# Changing an antibody's loops against the copper chaperone CopZ

The target is CopZ: MKQQFSIEGMSCNHCAARVEETVSALDGVQKVKVNLKKANGTVKFDETKVQSEKICQAINGLGYKAEVI

The starting antibody Fv is: VH: QVQLLESGGKLVKPGGSLRLSCAASGFTFIDYFMIWIRQAPGKGLEWISYIGSLSIKIIYADSLMGRFTISRDNAKNSLYLQMNSLRTEDTAVYYCARVPFPSELMTSPDDLLVHWGQGTLVTVSS VL: DIVMTQSPLSLPVTPGEPASISCRSSQSLLDLNGNSLLEWYLQKPGQSPQLLIYLGSNRYSGVPDRFSGSGSGTDFTLKISRVEAEDAGVYYCMQYESTPITFGGGTKVEIK

Backbone model:
Amino acid sequence: MKQQFSIEGMSCNHCAARVEETVSALDGVQKVKVNLKKANGTVKFDETKVQSEKICQAINGLGYKAEVI
Amino acid sequence: QVQLLESGGKLVKPGGSLRLSCAASGFTFIDYFMIWIRQAPGKGLEWISYIGSLSIKIIYADSLMGRFTISRDNAKNSLYLQMNSLRTEDTAVYYCARVPFPSELMTSPDDLLVHWGQGTLVTVSS
Amino acid sequence: DIVMTQSPLSLPVTPGEPASISCRSSQSLLDLNGNSLLEWYLQKPGQSPQLLIYLGSNRYSGVPDRFSGSGSGTDFTLKISRVEAEDAGVYYCMQYESTPITFGGGTKVEIK
Repeated sequence: MKQQFSIEGMSCNHCAARVEETVSALDGVQKVKVNLKKANGTVKFDETKVQSEKICQAINGLGYKAEVI
Repeated sequence: QVQLLESGGKLVKPGGSLRLSCAASGFTFIDYFMIWIRQAPGKGLEWISYIGSLSIKIIYADSLMGRFTISRDNAKNSLYLQMNSLRTEDTAVYYCARVPFPSELMTSPDDLLVHWGQGTLVTVSS
Repeated sequence: DIVMTQSPLSLPVTPGEPASISCRSSQSLLDLNGNSLLEWYLQKPGQSPQLLIYLGSNRYSGVPDRFSGSGSGTDFTLKISRVEAEDAGVYYCMQYESTPITFGGGTKVEIK
């Protein structure tokens, strides 16, 4: 499954890298691409192992705000 | 108080190996990306490696040519640099440093600083 | 790679006179909040580098107020309003907006 997320609060490339690393560490996530300037990310994942809500929770746990779009 | 303390620097012969350590305290280690920087005697500062919080994002300076390996142990609040096939031009003081990534959770000025350790000297000589 | 160009390379200064050091980056160092991800360091003879200025213009705790940083984006200046003997050493700028993290070549300040 491939899904796009809005991600508010990232201000620098290290912020984007942290989101990519944290989401990539979730079991079932296959690919993560974060676009800092557009404030979004695209995640490819196995929906039998991880849900979009958990991906949002992981990003929110870093101090950002994530929503499915 | 943020503290980073490098150790393990010593005299090593060319072709040898050495592992440097960096002990972190006074901050939440997993919240920071970590780097190694070196300074050869009488020379400027050179970044050499970068590691993400979860050891997924790892980047090396091209000049290292695959001879060094950065790692971290978040349970021990420690950063490492494994140096192999050492050359005389690797003679330097080696520093570890933390790199912040701003968020709503990191609003204190101290959280947003790059902090360095005191350095450890590696000498590569016959 | 972001290239950091520092000038001058050497700066002899008479005690009590001002000093000014320039640092220019090949790309903007601004984050999305408008902060410049640039720090200034002083390395005194025989010592490790020590932080003077963070985010381009903020003095670190304990740094004398004769030190000031200014500029934004690509052009940065470190000023010492009245140089003292203890200010001798090599000054470096550093960017951490992107990897590789890069440094200026250094400015050696000598007291005449």

The site covers CopZ's Met10–Cys12 loop, the helix from Asn13 to Ala25, and nearby Leu36. Antibody residues carry H: (heavy) or L: (light), target residues have no prefix, and numbering runs sequentially along each chain.

All structures and outcomes here are computed, and none is measured. Each mutant is made from and compared with the current lead, initially the starting antibody.

## H:E104T/L:L32N

H:Glu104 in CDR-H3 grazes Gly63. L:Leu32 in CDR-L1 lies against Ser11 and Leu36, with a backbone hydrogen bond to Ser11. Would this pair be a predicted gain or loss for binding?

Neither, so the lead stays. L:Asn32 gives up Leu36 but bonds to Met10's backbone, while H:Thr104 reaches Gly9 and Ser11. CDR-H3 shifts away from Gly63 and Tyr64, apparently an even trade.

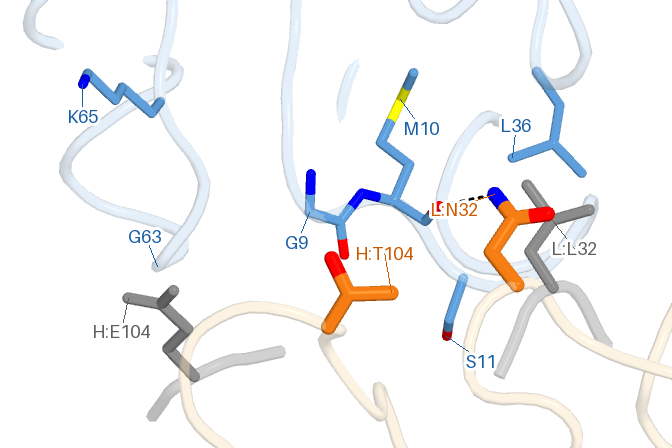
H:E104T/L:L32N near Gly9, Met10, Ser11, Leu36 and Gly63, with old side chains gray, new ones orange and target residues blue. Only one of the repeated predictions is pictured each time, with dashes for its possible hydrogen bonds; only those that persist from model to model count as bonds in the text.

## H:V99I/H:F101P

In CDR-H3, H:Val99 touches His14, and H:Phe101 rests against His14 and Arg18. Would you expect these changes to loosen the hold?

Yes, it is predicted to loosen, and both are dropped. H:Ile99 still meets His14, but H:Pro101 only brushes Arg18. Losing the aromatic cover is a plausible cause, though the changes are not separated here.

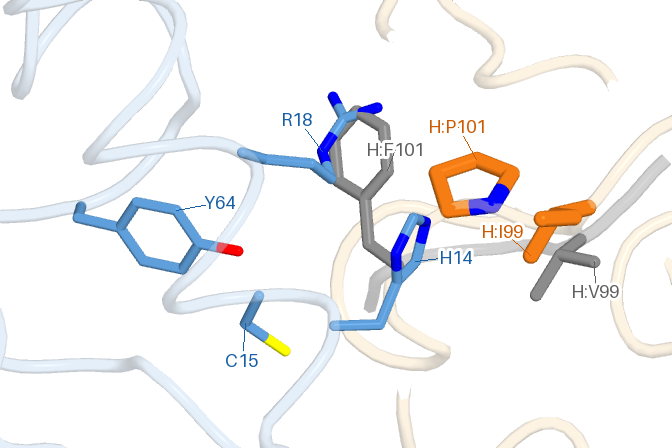
H:V99I/H:F101P beside His14, Cys15, Arg18 and Tyr64.

## H:S53Y/H:V99S

H:Ser53 in CDR-H2 bonds to Glu21 through its backbone, and H:Val99 touches His14. Would this pair tighten or loosen the modelled grip?

Loosen it, so the lead stands. H:Tyr53 adds packing on Arg18 and Glu21 and a hydrogen bond to Thr22. However, H:Ser99, H:Tyr50 and H:Phe101 all lose touch with His14, which may outweigh those additions.

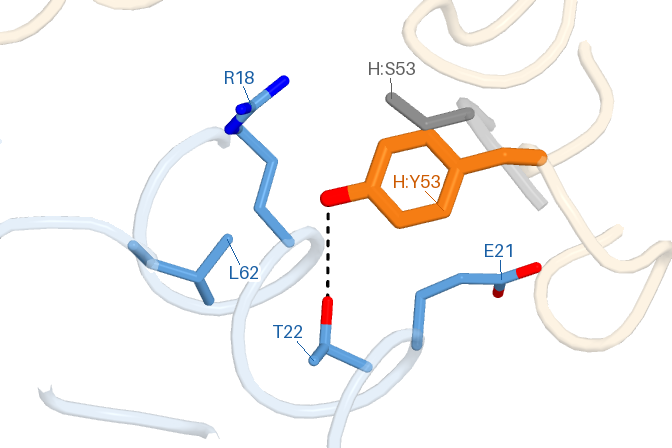
H:S53Y with Arg18, Glu21, Thr22 and Leu62.

## H:F33Y

H:Phe33 in CDR-H1 sits against Ala17 and Arg18. Does this mutant gain or lose predicted affinity?

It loses a great deal and is set aside. The model cannot place it reliably, so its contacts are unknown. Tyrosine adds only a hydroxyl, suggesting a snug spot with no room or partner for a polar group.

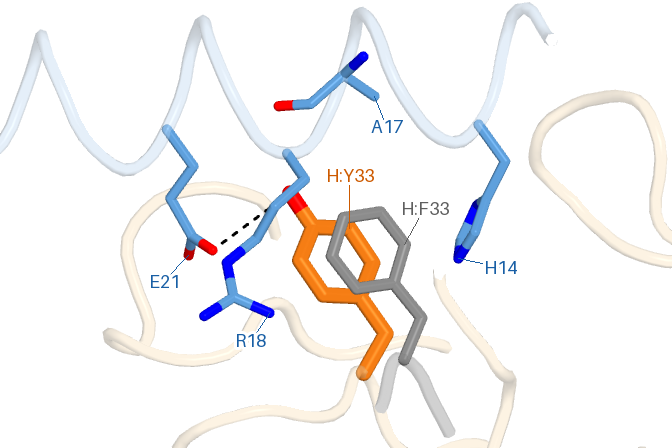
H:F33Y with His14, Ala17, Arg18 and Glu21.

## H:L54F

H:Leu54 in CDR-H2 leans on Glu21 and bonds to it through the backbone. True or false: the mutant is predicted to bind less well than the current lead?

False; it is predicted to bind far better and becomes the lead. H:Phe54 keeps the Glu21 contacts and extends to Thr22 and Ala25. Its broad ring probably covers helix surface that leucine leaves exposed.

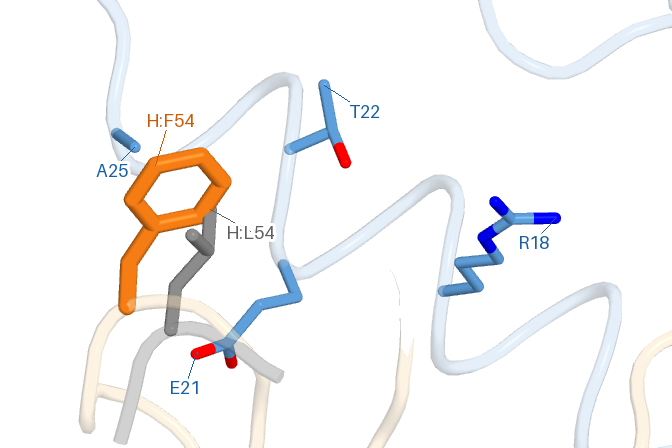
H:L54F beside Arg18, Glu21, Thr22 and Ala25.

## H:Y50F

H:Tyr50 in CDR-H2 both packs against His14 and hydrogen-bonds to it. Is this mutant's predicted binding better, worse or tied?

Worse, so tyrosine stays. H:Phe50 keeps the packing but cannot make the bond. L:Thr99 now bonds to His14, which apparently does not make up for the missing hydroxyl.

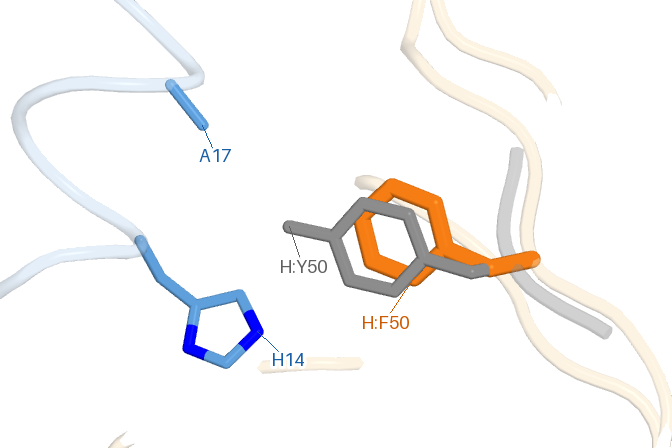
H:Y50F with His14 and Ala17.

## L:E97V

L:Glu97 in CDR-L3 hydrogen-bonds to Asn13. Would valine be a gain or a loss for predicted binding?

Neither one, and the lead is unchanged. L:Val97 bonds to Asn13 through its backbone, so the carboxylate seems dispensable.

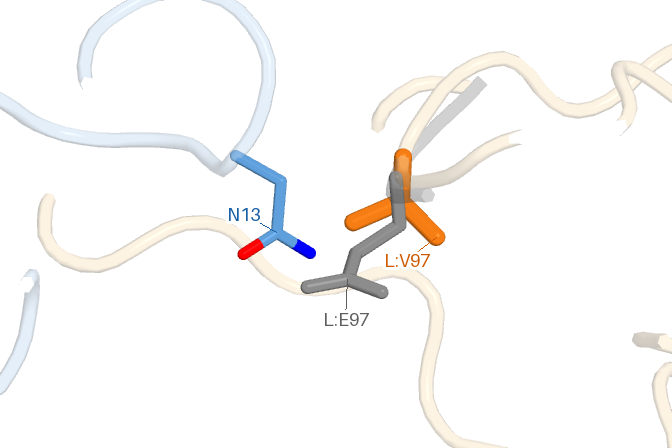
L:E97V next to Asn13.

## H:I56V/H:V99T

H:Ile56 in CDR-H2 covers Glu21, Ser24 and Ala25, with a backbone bond to Glu21, while H:Val99 touches His14. Would you expect this pair to weaken the hold?

No, the computed hold is about the same, and the lead remains. H:Val56 keeps isoleucine's contacts. H:Thr99 loses His14, and H:Tyr50's hydrogen bond goes too, so that bond is not always essential. New packing of L:Leu37 on Cys12 may compensate.

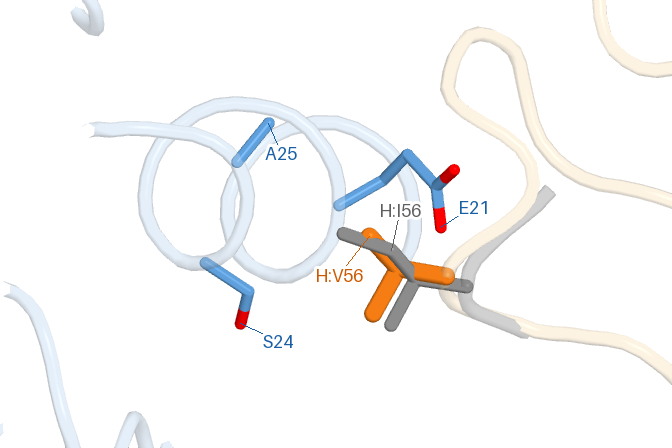
H:I56V against Glu21, Ser24 and Ala25.

## H:F54Y

H:Phe54 spans Glu21, Thr22 and Ala25. Would tyrosine tighten or loosen the predicted grip?

Neither, likely, and phenylalanine is retained. H:Tyr54 makes the same contacts, suggesting that the ring does the work and a hydroxyl is tolerated here.

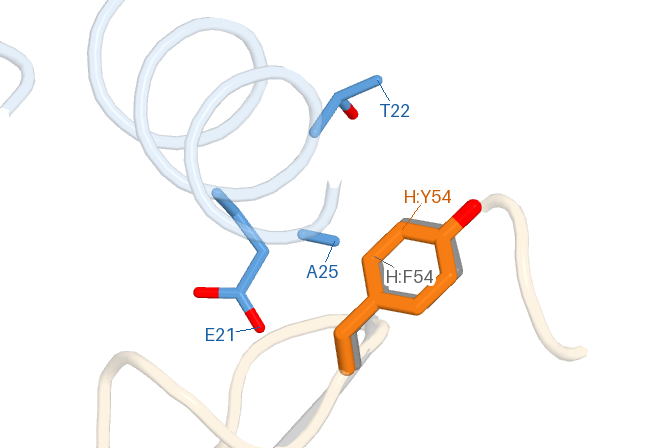
H:F54Y over Glu21, Thr22 and Ala25.

## H:S55G/H:V99I

H:Ser55 in CDR-H2 gives Glu21 a backbone bond, and H:Val99 touches His14. Does the mutant gain or lose modelled affinity?

It gains, and both changes enter the lead. Both positions keep their contacts, while H:Pro102 switches its backbone bond from Tyr64 to Ser11. Glycine may ease the turn around Glu21, and isoleucine may fill more space beside His14, but neither can be credited alone.

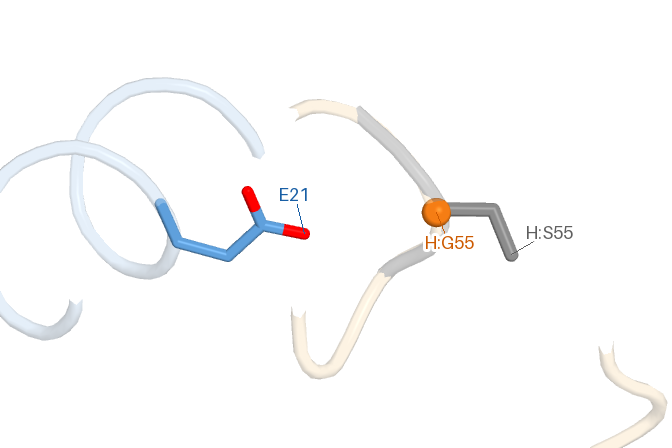
H:S55G next to Glu21.

## H:F54I/H:K57G

H:Phe54 covers Glu21, Thr22 and Ala25. H:Lys57, also in CDR-H2, touches Ala17 and bonds to Glu21 through its backbone. True or false: predicted binding falls below the current lead's?

True, and by a wide margin, so both are discarded. H:Ile54 misses Thr22, and H:Gly57 makes no lasting contact. H:Gly55 also releases Glu21, and H:Tyr50 leaves His14. A smaller side chain and a more flexible backbone may together unsettle the loop.

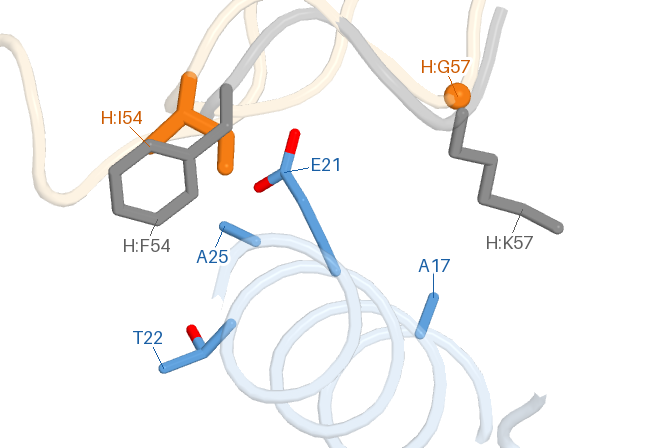
H:F54I/H:K57G with Ala17, Glu21, Thr22 and Ala25.

## H:D31N/H:M106F

H:Asp31 in CDR-H1 just reaches Arg18, and H:Met106 in CDR-H3 has no consistent target contact. In the prediction, is this mutant better, worse or tied?

Tied, so the lead holds. H:Asn31 forms a backbone bond to Arg18, and H:Phe106 skims Gly63. Both probably lie too near the edge of the interface to matter much.

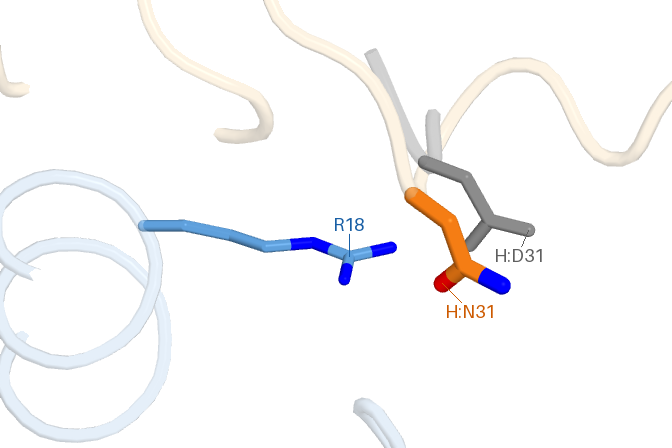
H:D31N beside Arg18.

## H:S103I/L:D31Q

H:Ser103 in CDR-H3 brushes Ser11, and L:Asp31 in CDR-L1 nestles against Ser11 and Cys12. Would this pair be a computed gain or loss for binding?

A large loss, and neither change is kept. No trustworthy arrangement emerges, so contacts cannot explain it. Both replacements are bulkier and might crowd the target loop, but either could be responsible.

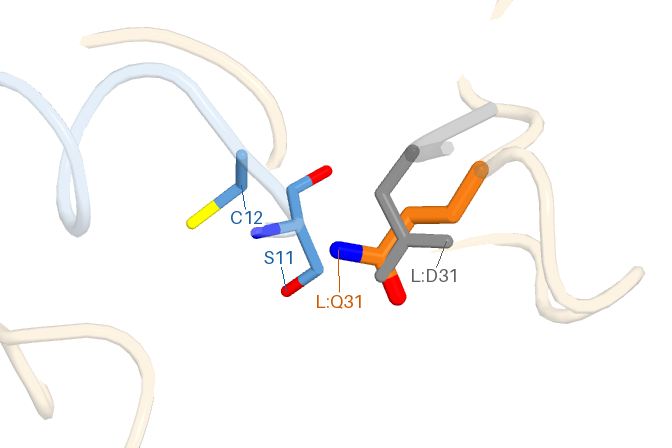
L:D31Q near Ser11 and Cys12, with the mutant laid onto the earlier design's pose.

## L:T99L

L:Thr99 in CDR-L3 makes only glancing contact with His14. Would you expect leucine to loosen the hold?

Yes, the modelled hold loosens, and threonine stays. L:Leu99 packs against His14, but H:Tyr50 and H:Phe101 lose their contacts with it. The larger side chain seems to displace better partners.

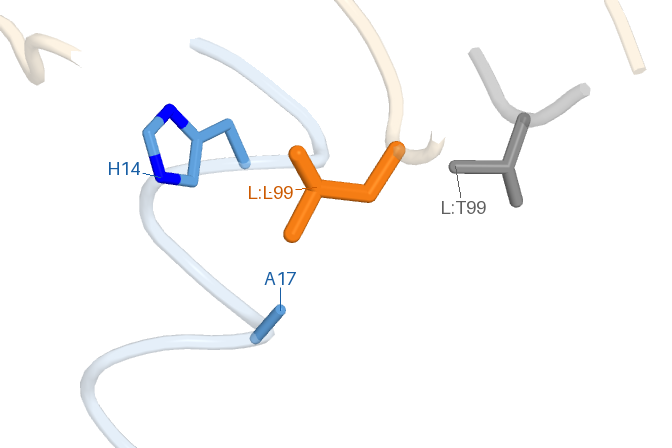
L:T99L with His14 and Ala17.

## H:D31L

H:Asp31 sits at the fringe of Arg18. Would leucine tighten or loosen the predicted grip?

Neither, likely, and the lead is kept. H:Leu31 bonds to Arg18 through its backbone, as asparagine does, and some CDR-H3 contacts shift. The negative charge seems to contribute little.

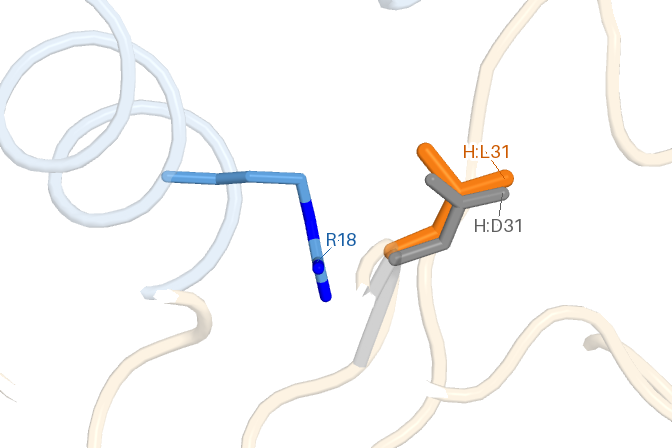
H:D31L beside Arg18.

## H:F33A/H:P102W

H:Phe33 rests on Ala17, Arg18 and Glu21, while H:Pro102 in CDR-H3 makes a backbone bond to Ser11. Does this mutant gain or lose predicted affinity?

It loses heavily and is rejected. The antibody docks differently, with H:Ala33 out of steady contact and H:Trp102 only grazing Glu20. Removing a central ring, replacing a rigid proline with a bulky residue, or both could explain the move.

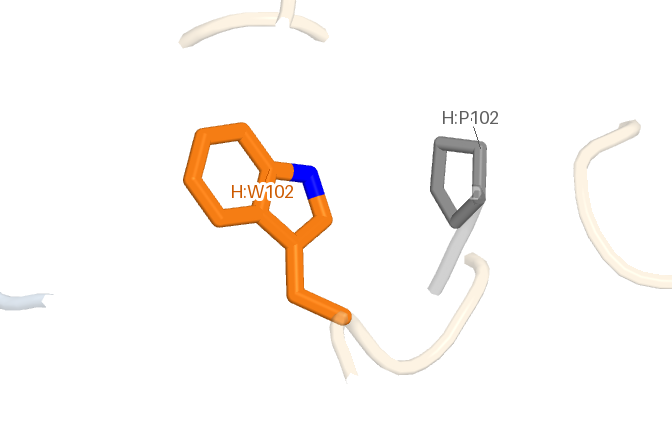
H:P102W, with the old binder laid onto the new pose and no target residue close enough to draw.

## The final design

The best design carries H:L54F/H:S55G/H:V99I. It has a confidently modelled interface and is predicted to bind far better than the start.

Its sequence is: VH: QVQLLESGGKLVKPGGSLRLSCAASGFTFIDYFMIWIRQAPGKGLEWISYIGSFGIKIIYADSLMGRFTISRDNAKNSLYLQMNSLRTEDTAVYYCARIPFPSELMTSPDDLLVHWGQGTLVTVSS VL: DIVMTQSPLSLPVTPGEPASISCRSSQSLLDLNGNSLLEWYLQKPGQSPQLLIYLGSNRYSGVPDRFSGSGSGTDFTLKISRVEAEDAGVYYCMQYESTPITFGGGTKVEIK

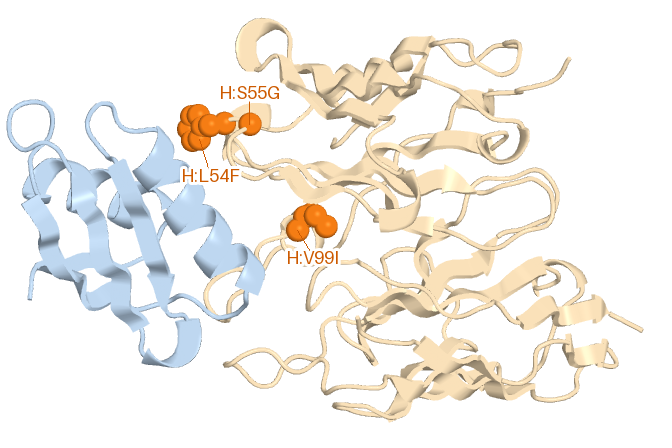
The final complex, with CopZ pale blue, the antibody pale orange and side chains that differ from the start as orange spheres.

## What CopZ wants from a binder

The predictions favor aromatic rings along the helix: phenylalanine or tyrosine at H:54 over Glu21, Thr22 and Ala25, and phenylalanine at H:33 against Ala17 and Arg18. Glu21 is held by backbone bonds from H:53 through H:57, so that loop's shape probably matters. The favored version has H:Gly55, isoleucine or valine at H:56, and H:Lys57.

Around His14, the models favor H:Tyr50 with its hydroxyl, H:Phe101 and a small residue at L:99, together with H:Ile99, whose benefit appears only alongside H:Gly55. L:Asp31, L:Leu32 and H:Pro102 meet the Ser11 loop, while H:31 and L:97 tolerate quite different side chains.

The predictions argue against a hydroxyl at H:33 and extra bulk at L:99. Paired changes also caution against trimming H:54 and H:57 together or enlarging the residues facing Ser11. A new contact is not enough when it costs the established packing around His14.